Tuning a minibinder against a winged helix-turn-helix regulator

The target is a winged helix-turn-helix transcriptional regulator from Bifidobacterium.

Target sequence: MEHCPESIRLLGDHLTLYIIHVLRHGEVRFSELRRLLGNANPVTLTARLKKLEAGGIIVRKVETIDRQSVSYGLTRLGEEATGILDAYEHFAEAAEHLAEHPEE

Starting binder: MSARELAERLRRKYEEYARGHDPEKRRLIRELVEAELRGDKERARELHLELFRAGLAGPEDVMFLIRVGAAARRILKKVEEEERAAQ

Backbone model:
Amino acid sequence: MEHCPESIRLLGDHLTLYIIHVLRHGEVRFSELRRLLGNANPVTLTARLKKLEAGGIIVRKVETIDRQSVSYGLTRLGEEATGILDAYEHFAEAAEHLAEHPEE
Amino acid sequence: MSARELAERLRRKYEEYARGHDPEKRRLIRELVEAELRGDKERARELHLELFRAGLAGPEDVMFLIRVGAAARRILKKVEEEERAAQ
Repeated sequence: MEHCPESIRLLGDHLTLYIIHVLRHGEVRFSELRRLLGNANPVTLTARLKKLEAGGIIVRKVETIDRQSVSYGLTRLGEEATGILDAYEHFAEAAEHLAEHPEE
Repeated sequence: MSARELAERLRRKYEEYARGHDPEKRRLIRELVEAELRGDKERARELHLELFRAGLAGPEDVMFLIRVGAAARRILKKVEEEERAAQ
């Protein structure tokens, strides 16, 4: 599977982590993702979403009733990636604790 | 530390982050922390959208917002553990 190193590289990007964080709350439409990214360039956002989809982290869904709406959700692999967010918080808490108690 | 104590610590931490910012940003962050702590995913999503739509949050806030969500999820898991242990 050629995507393993590429998928990991994507997860080093803060905006990619934020997309995953938001999708943990439920499916989000493309227009909503643009707003969440400060009205990011749609070509750039589309390219990033295509890479995440190709890596199996997110899934694109076309609304059945309104076939012009596109939304994104996490795959089961994408839900595993949320563990990176939890690990980040654990590390940040530890770093803050050590800064407050340097003798430890 | 109990889940209640962890939640109070989270609230204080993010109130400090919000200090010195626009009053509306502070209010929305507080509401977001509470929504995350009660597991209200739809409200949390709406508040994220409002922060960015109103121009109150940007790329500089991303890691802070990620940490709020992660911390709240840990606290919610601890609440569930404490409820099971109380049987």

Every structure and binding outcome here is a computed prediction, not a measurement.

Q: What happens with R45S in the binder's third helix and A71R in its fourth?

A: The pair ranks better than the start. Binder Ser45 gives up arginine's salt bridge to target Glu32 but hydrogen bonds to target His25. Binder Ala71 rested against target Glu89, whereas the long, positive Arg71 forms salt bridges with target Glu93 and Glu96. That charge match plausibly helps, though the swaps come together and the whole binder shifts. This design becomes the incumbent, the base for further swaps.

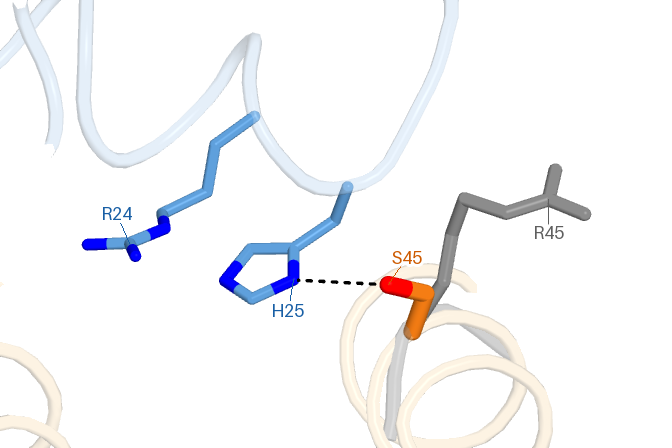
R45S near target Arg24 and His25, with the old binder overlaid on the new pose, the old side chain gray, the new one orange and target residues blue. The close-ups each come from a single predicted structure, whose polar contacts are dashed; the text follows the consensus of the predictions, so the two can differ.

Q: How does L49E, in the third helix, fare?

A: Computed binding goes down sharply. Binder Leu49 lies against target His25 and Gly26, and with glutamate there the binder has no reliable placement. A negative charge may be unwelcome so near target Glu27.

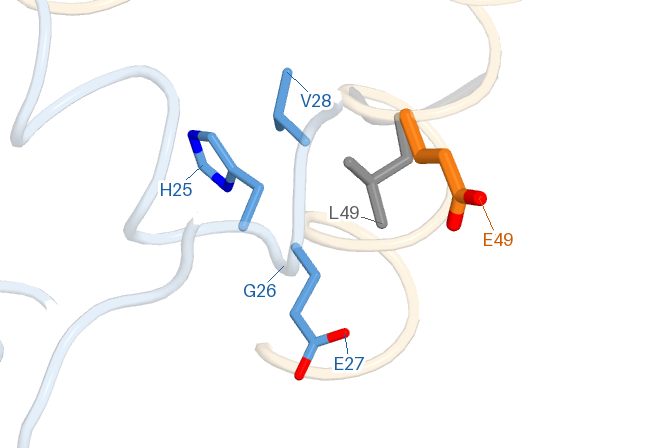
L49E overlaid on the earlier pose, beside target His25, Gly26, Glu27 and Val28.

Q: What about H48M in the third helix with I66L in the fourth?

A: This variant ranks far worse. In the incumbent, binder His48 leans on target His25, and binder Ile66 sits among target Tyr18, His21, Leu85 and Glu89. The swaps remove a polar ring and move a side-chain branch. Either could spoil the fit, but the modelled complex is too uncertain to say which.

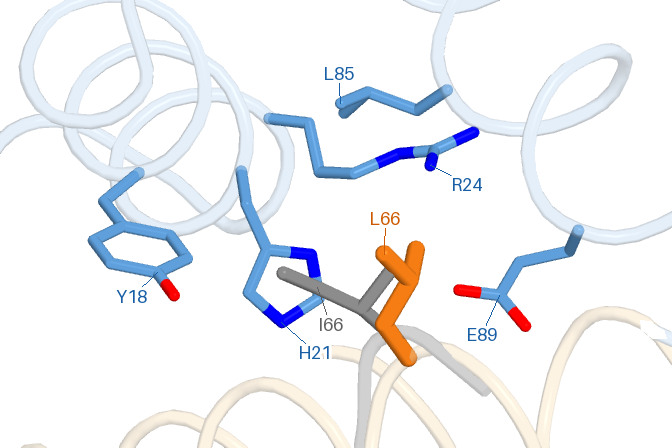
I66L among target Tyr18, His21, Leu85 and Glu89.

Q: What do L49W and F52L do to the third helix's grip?

A: Predicted binding is greatly reduced. Binder Phe52 had nestled against target Val22, His25 and Leu36. Leucine may underfill that space, while tryptophan may crowd the spot beside target His25 and Gly26. No convincing bound arrangement emerges to test either idea.

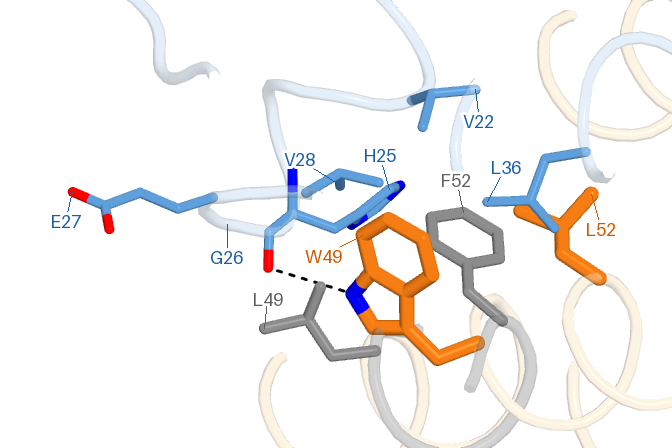
F52L and L49W with target Val22, His25, Gly26 and Leu36.

Q: Does R67Q, in the fourth helix, make a difference?

A: It underperforms the incumbent in silico. Binder Arg67 only grazes target Glu89, and Gln67 makes fuller contact with it. Binder Arg71 also gains a salt bridge to that glutamate, but binder Val62 loses touch with target Val22. The lost hydrophobic contact, or less positive charge beside an acidic surface, may outweigh the gains.

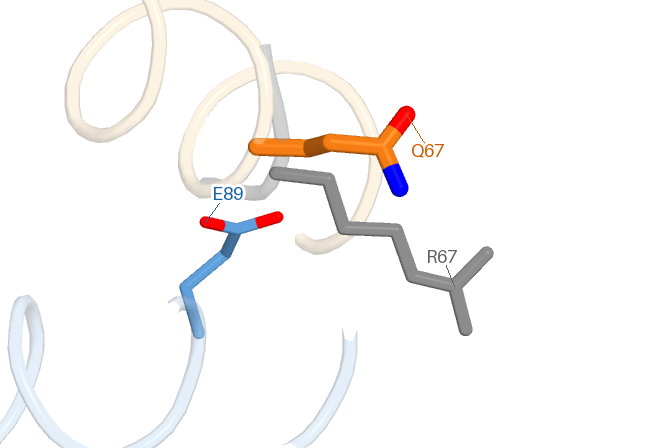
R67Q beside target Glu89.

Q: What comes of pairing E36L in the second helix with R73V in the fourth?

A: The pair is predicted to be strongly deleterious, leaving the binder's position uncertain. Binder Glu36 has no lasting target contact, while binder Arg73 forms a salt bridge with target Asp86 despite sitting near the positive target Arg24. Valine removes both attraction and repulsion. The bridge may matter more, though E36L could contribute too.

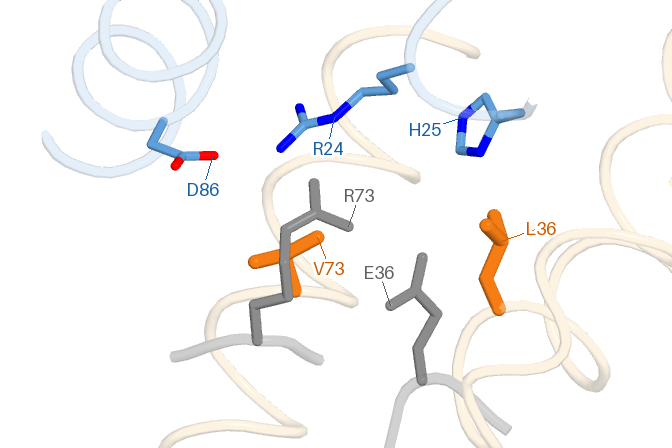
R73V and E36L with target Arg24, His25 and Asp86.

Q: And H48L on its own?

A: It ranks far worse, with no trustworthy docking. This trial isolates binder His48, the partner of target His25. Leucine is roughly as large, so the flat ring or its ability to hydrogen bond is probably what counts.

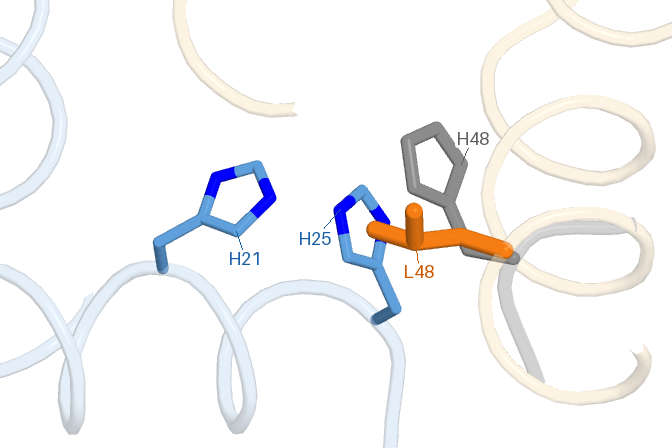
H48L overlaid on the earlier pose, near target His21 and His25.

Q: What if H48L comes with R71K?

A: Computed binding again drops steeply, and no clear pose emerges. Lysine keeps the charge that binder Arg71 offers target Glu93 and Glu96, but does not make up for the missing histidine. Since H48L alone is so damaging, this says little about lysine itself.

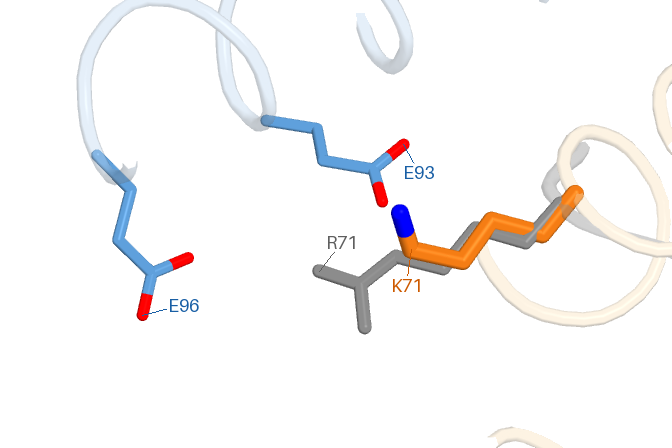
R71K overlaid on the earlier pose, with target Glu93 and Glu96.

Q: How do A57M, in the loop before the fourth helix, and P59V, at that helix's start, perform?

A: They underperform badly in silico, with no dependable placement. Binder Ala57 brushes target Arg35 and Leu36, and binder Pro59 rests on target Leu37 and Gly38. Methionine may be too bulky here, or the turn may need proline's rigidity.

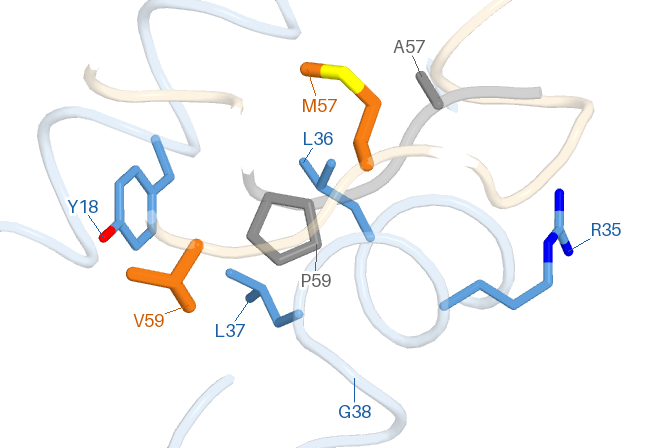
P59V and A57M near target Arg35, Leu36, Leu37 and Gly38.

Q: What is the effect of L49Q with I66F?

A: Predicted binding is improved. Binder Gln49 keeps leucine's contacts and adds hydrogen bonds to the backbone of target His25, Gly26 and Glu27. Unlike the glutamate tried earlier, its side chain is neutral and can donate hydrogen bonds, which may explain the contrast. Binder Phe66 retains isoleucine's neighbors, reaches target Tyr88 and gains a backbone-mediated hydrogen bond with target His21. Neither swap can be credited alone, and both enter the incumbent.

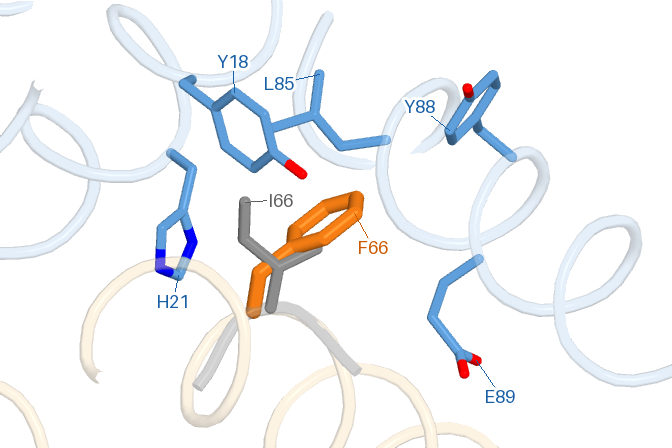
I66F among target Tyr18, His21, Leu85, Tyr88 and Glu89.

Q: Where do Q49K and R71N leave the design?

A: It ranks far below the new incumbent. Binder Lys49 loses the backbone hydrogen bonds and scarcely reaches target His25. The short, neutral binder Asn71 loses arginine's salt bridges to target Glu89, Glu93 and Glu96, and binder Arg74 loses its own bridges to that patch. Either site could account for the decline.

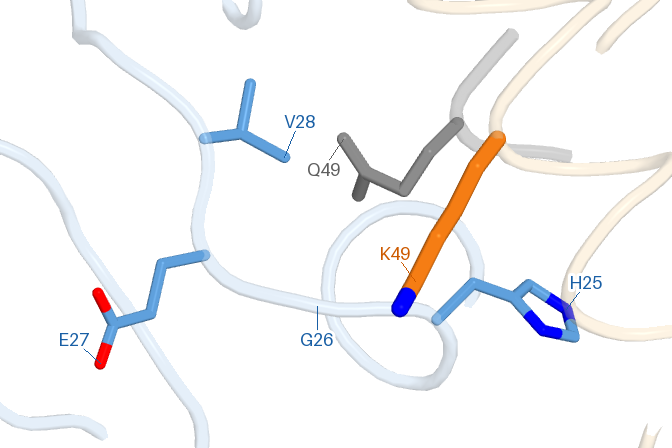
Q49K beside target His25, Gly26, Glu27 and Val28.

Q: What if F66I and R71A restore the starting residues at those positions?

A: Computed binding falls a long way. Binder Ile66 lacks phenylalanine's contacts with target Leu85 and Tyr88, and binder Ala71 makes no consistent contact. Binder Arg67 picks up a salt bridge to target Glu89, apparently too little to compensate. The larger residues are favored as a pair, though their shares are unknown.

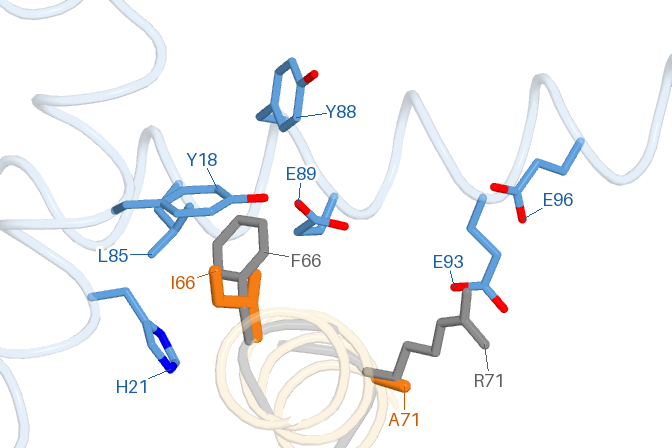
F66I and R71A with target Tyr18, Leu85, Tyr88, Glu89, Glu93 and Glu96.

Q: How about the loop swap G58A together with R67M?

A: Predicted binding is much reduced, and the complex cannot be modelled with confidence. In this incumbent, binder Arg67 lies against target Glu89 and forms a salt bridge with target Glu96, which methionine cannot do. Binder Gly58 only skims target Leu36, but it may allow a loop shape that alanine resists.

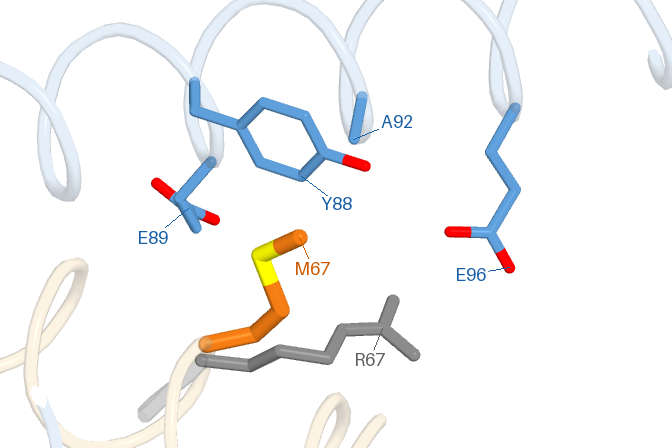
R67M near target Tyr88, Glu89, Ala92 and Glu96.

Q: What does A44P do in the third helix?

A: It is predicted to be deleterious. Neither residue holds a steady target contact, yet binder Gln49 stops packing against target His25, and binder Phe66 loses target Tyr18. Proline may distort the helix and disturb the interface indirectly.

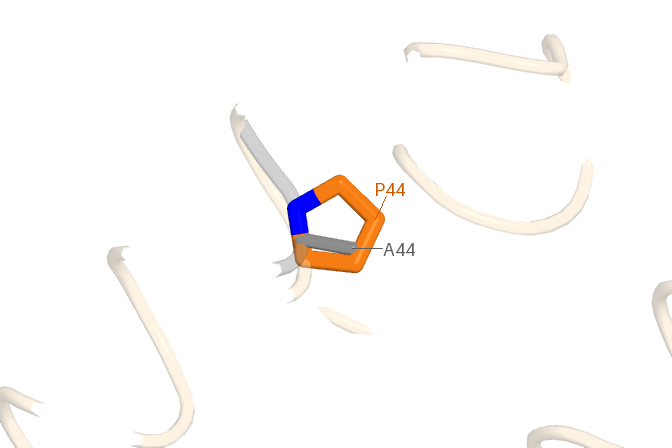
A44P, with no target residue close enough to be drawn.

Q: What follows from E36H plus V62Y, in the second and fourth helices?

A: The variant ranks far worse and has no well-defined pose. Binder Glu36 hardly meets target His25, while binder Val62 fits against target Val22 and Leu36. Tyrosine may be too large for that hydrophobic spot, although its effect is not separated from the histidine's.

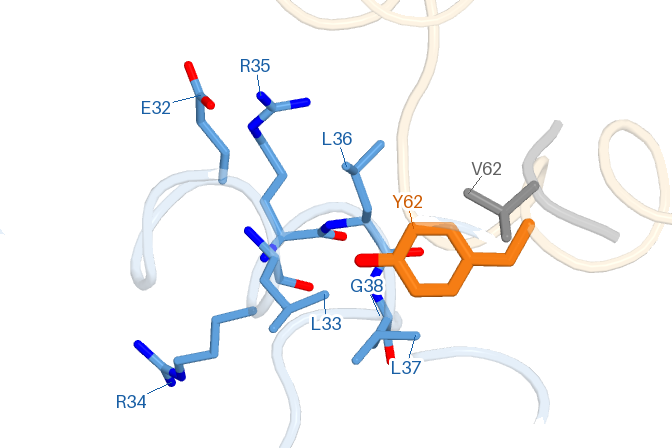
V62Y overlaid on the earlier pose, beside the target stretch from Glu32 to Gly38.

Q: How does the design respond to F52Y?

A: It outperforms the incumbent in silico and replaces it. Binder Tyr52 keeps the ring contacts with target Val22 and Leu36 and adds target Val28, though a backbone hydrogen bond with target Arg35 disappears. Binder Val62 also gains contact with target Tyr18. No hydrogen bond to the target appears for the new hydroxyl, so better packing is the likelier explanation.

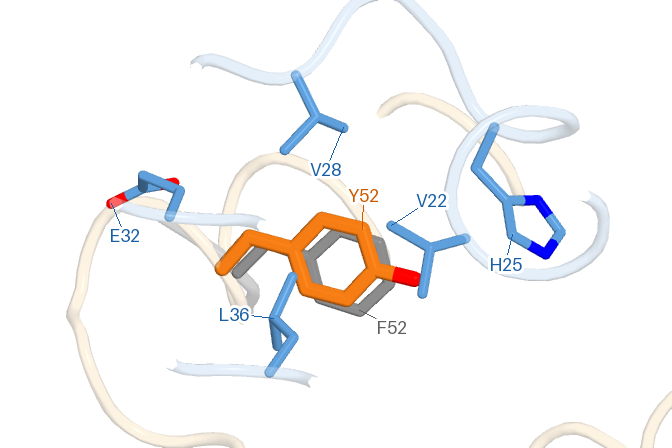
F52Y with target Val22, His25, Val28, Glu32 and Leu36.

The best design overall carries R45S, L49Q, F52Y, I66F and A71R. It ranks far better than the start, and its interface is confidently predicted.

Final binder: MSARELAERLRRKYEEYARGHDPEKRRLIRELVEAELRGDKERASELHQELYRAGLAGPEDVMFLFRVGARARRILKKVEEEERAAQ

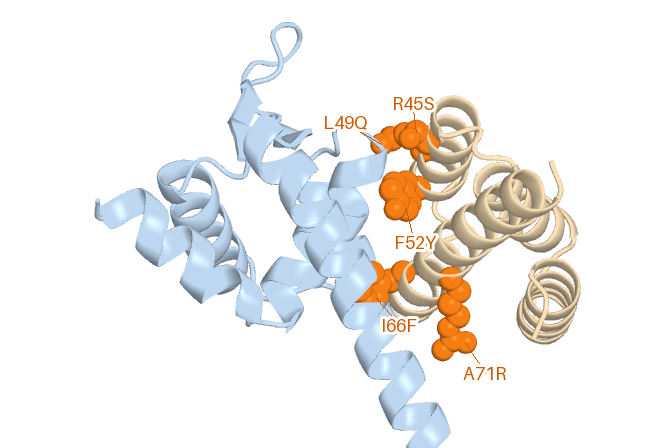
The final complex, with the target pale blue, the binder pale orange and side chains that differ from the start as orange spheres.

So what does this target want? Along the binder's third helix, the predictions favor polar partners for target His25 and the adjoining loop: histidine at binder position 48 and a neutral hydrogen bond donor, glutamine, at 49. For the target's hydrophobic surface, they favor aromatic rings at binder Tyr52 and Phe66, alongside a compact binder Val62. For target Asp86, Glu89, Glu93 and Glu96, they favor long, positive side chains, supplied by binder Arg67, Arg71, Arg73 and Arg74. Single swaps directly support binder His48, Tyr52 and Arg67, while the other choices rest on paired swaps or modelled contacts.

The predictions disfavor leucine at binder position 48, a negative charge at 49, glutamine at 67 and proline at 44. More tentatively, they argue against shrinking the aromatics, enlarging binder Val62, removing the fourth helix's other interface arginines or altering the turn that leads into it.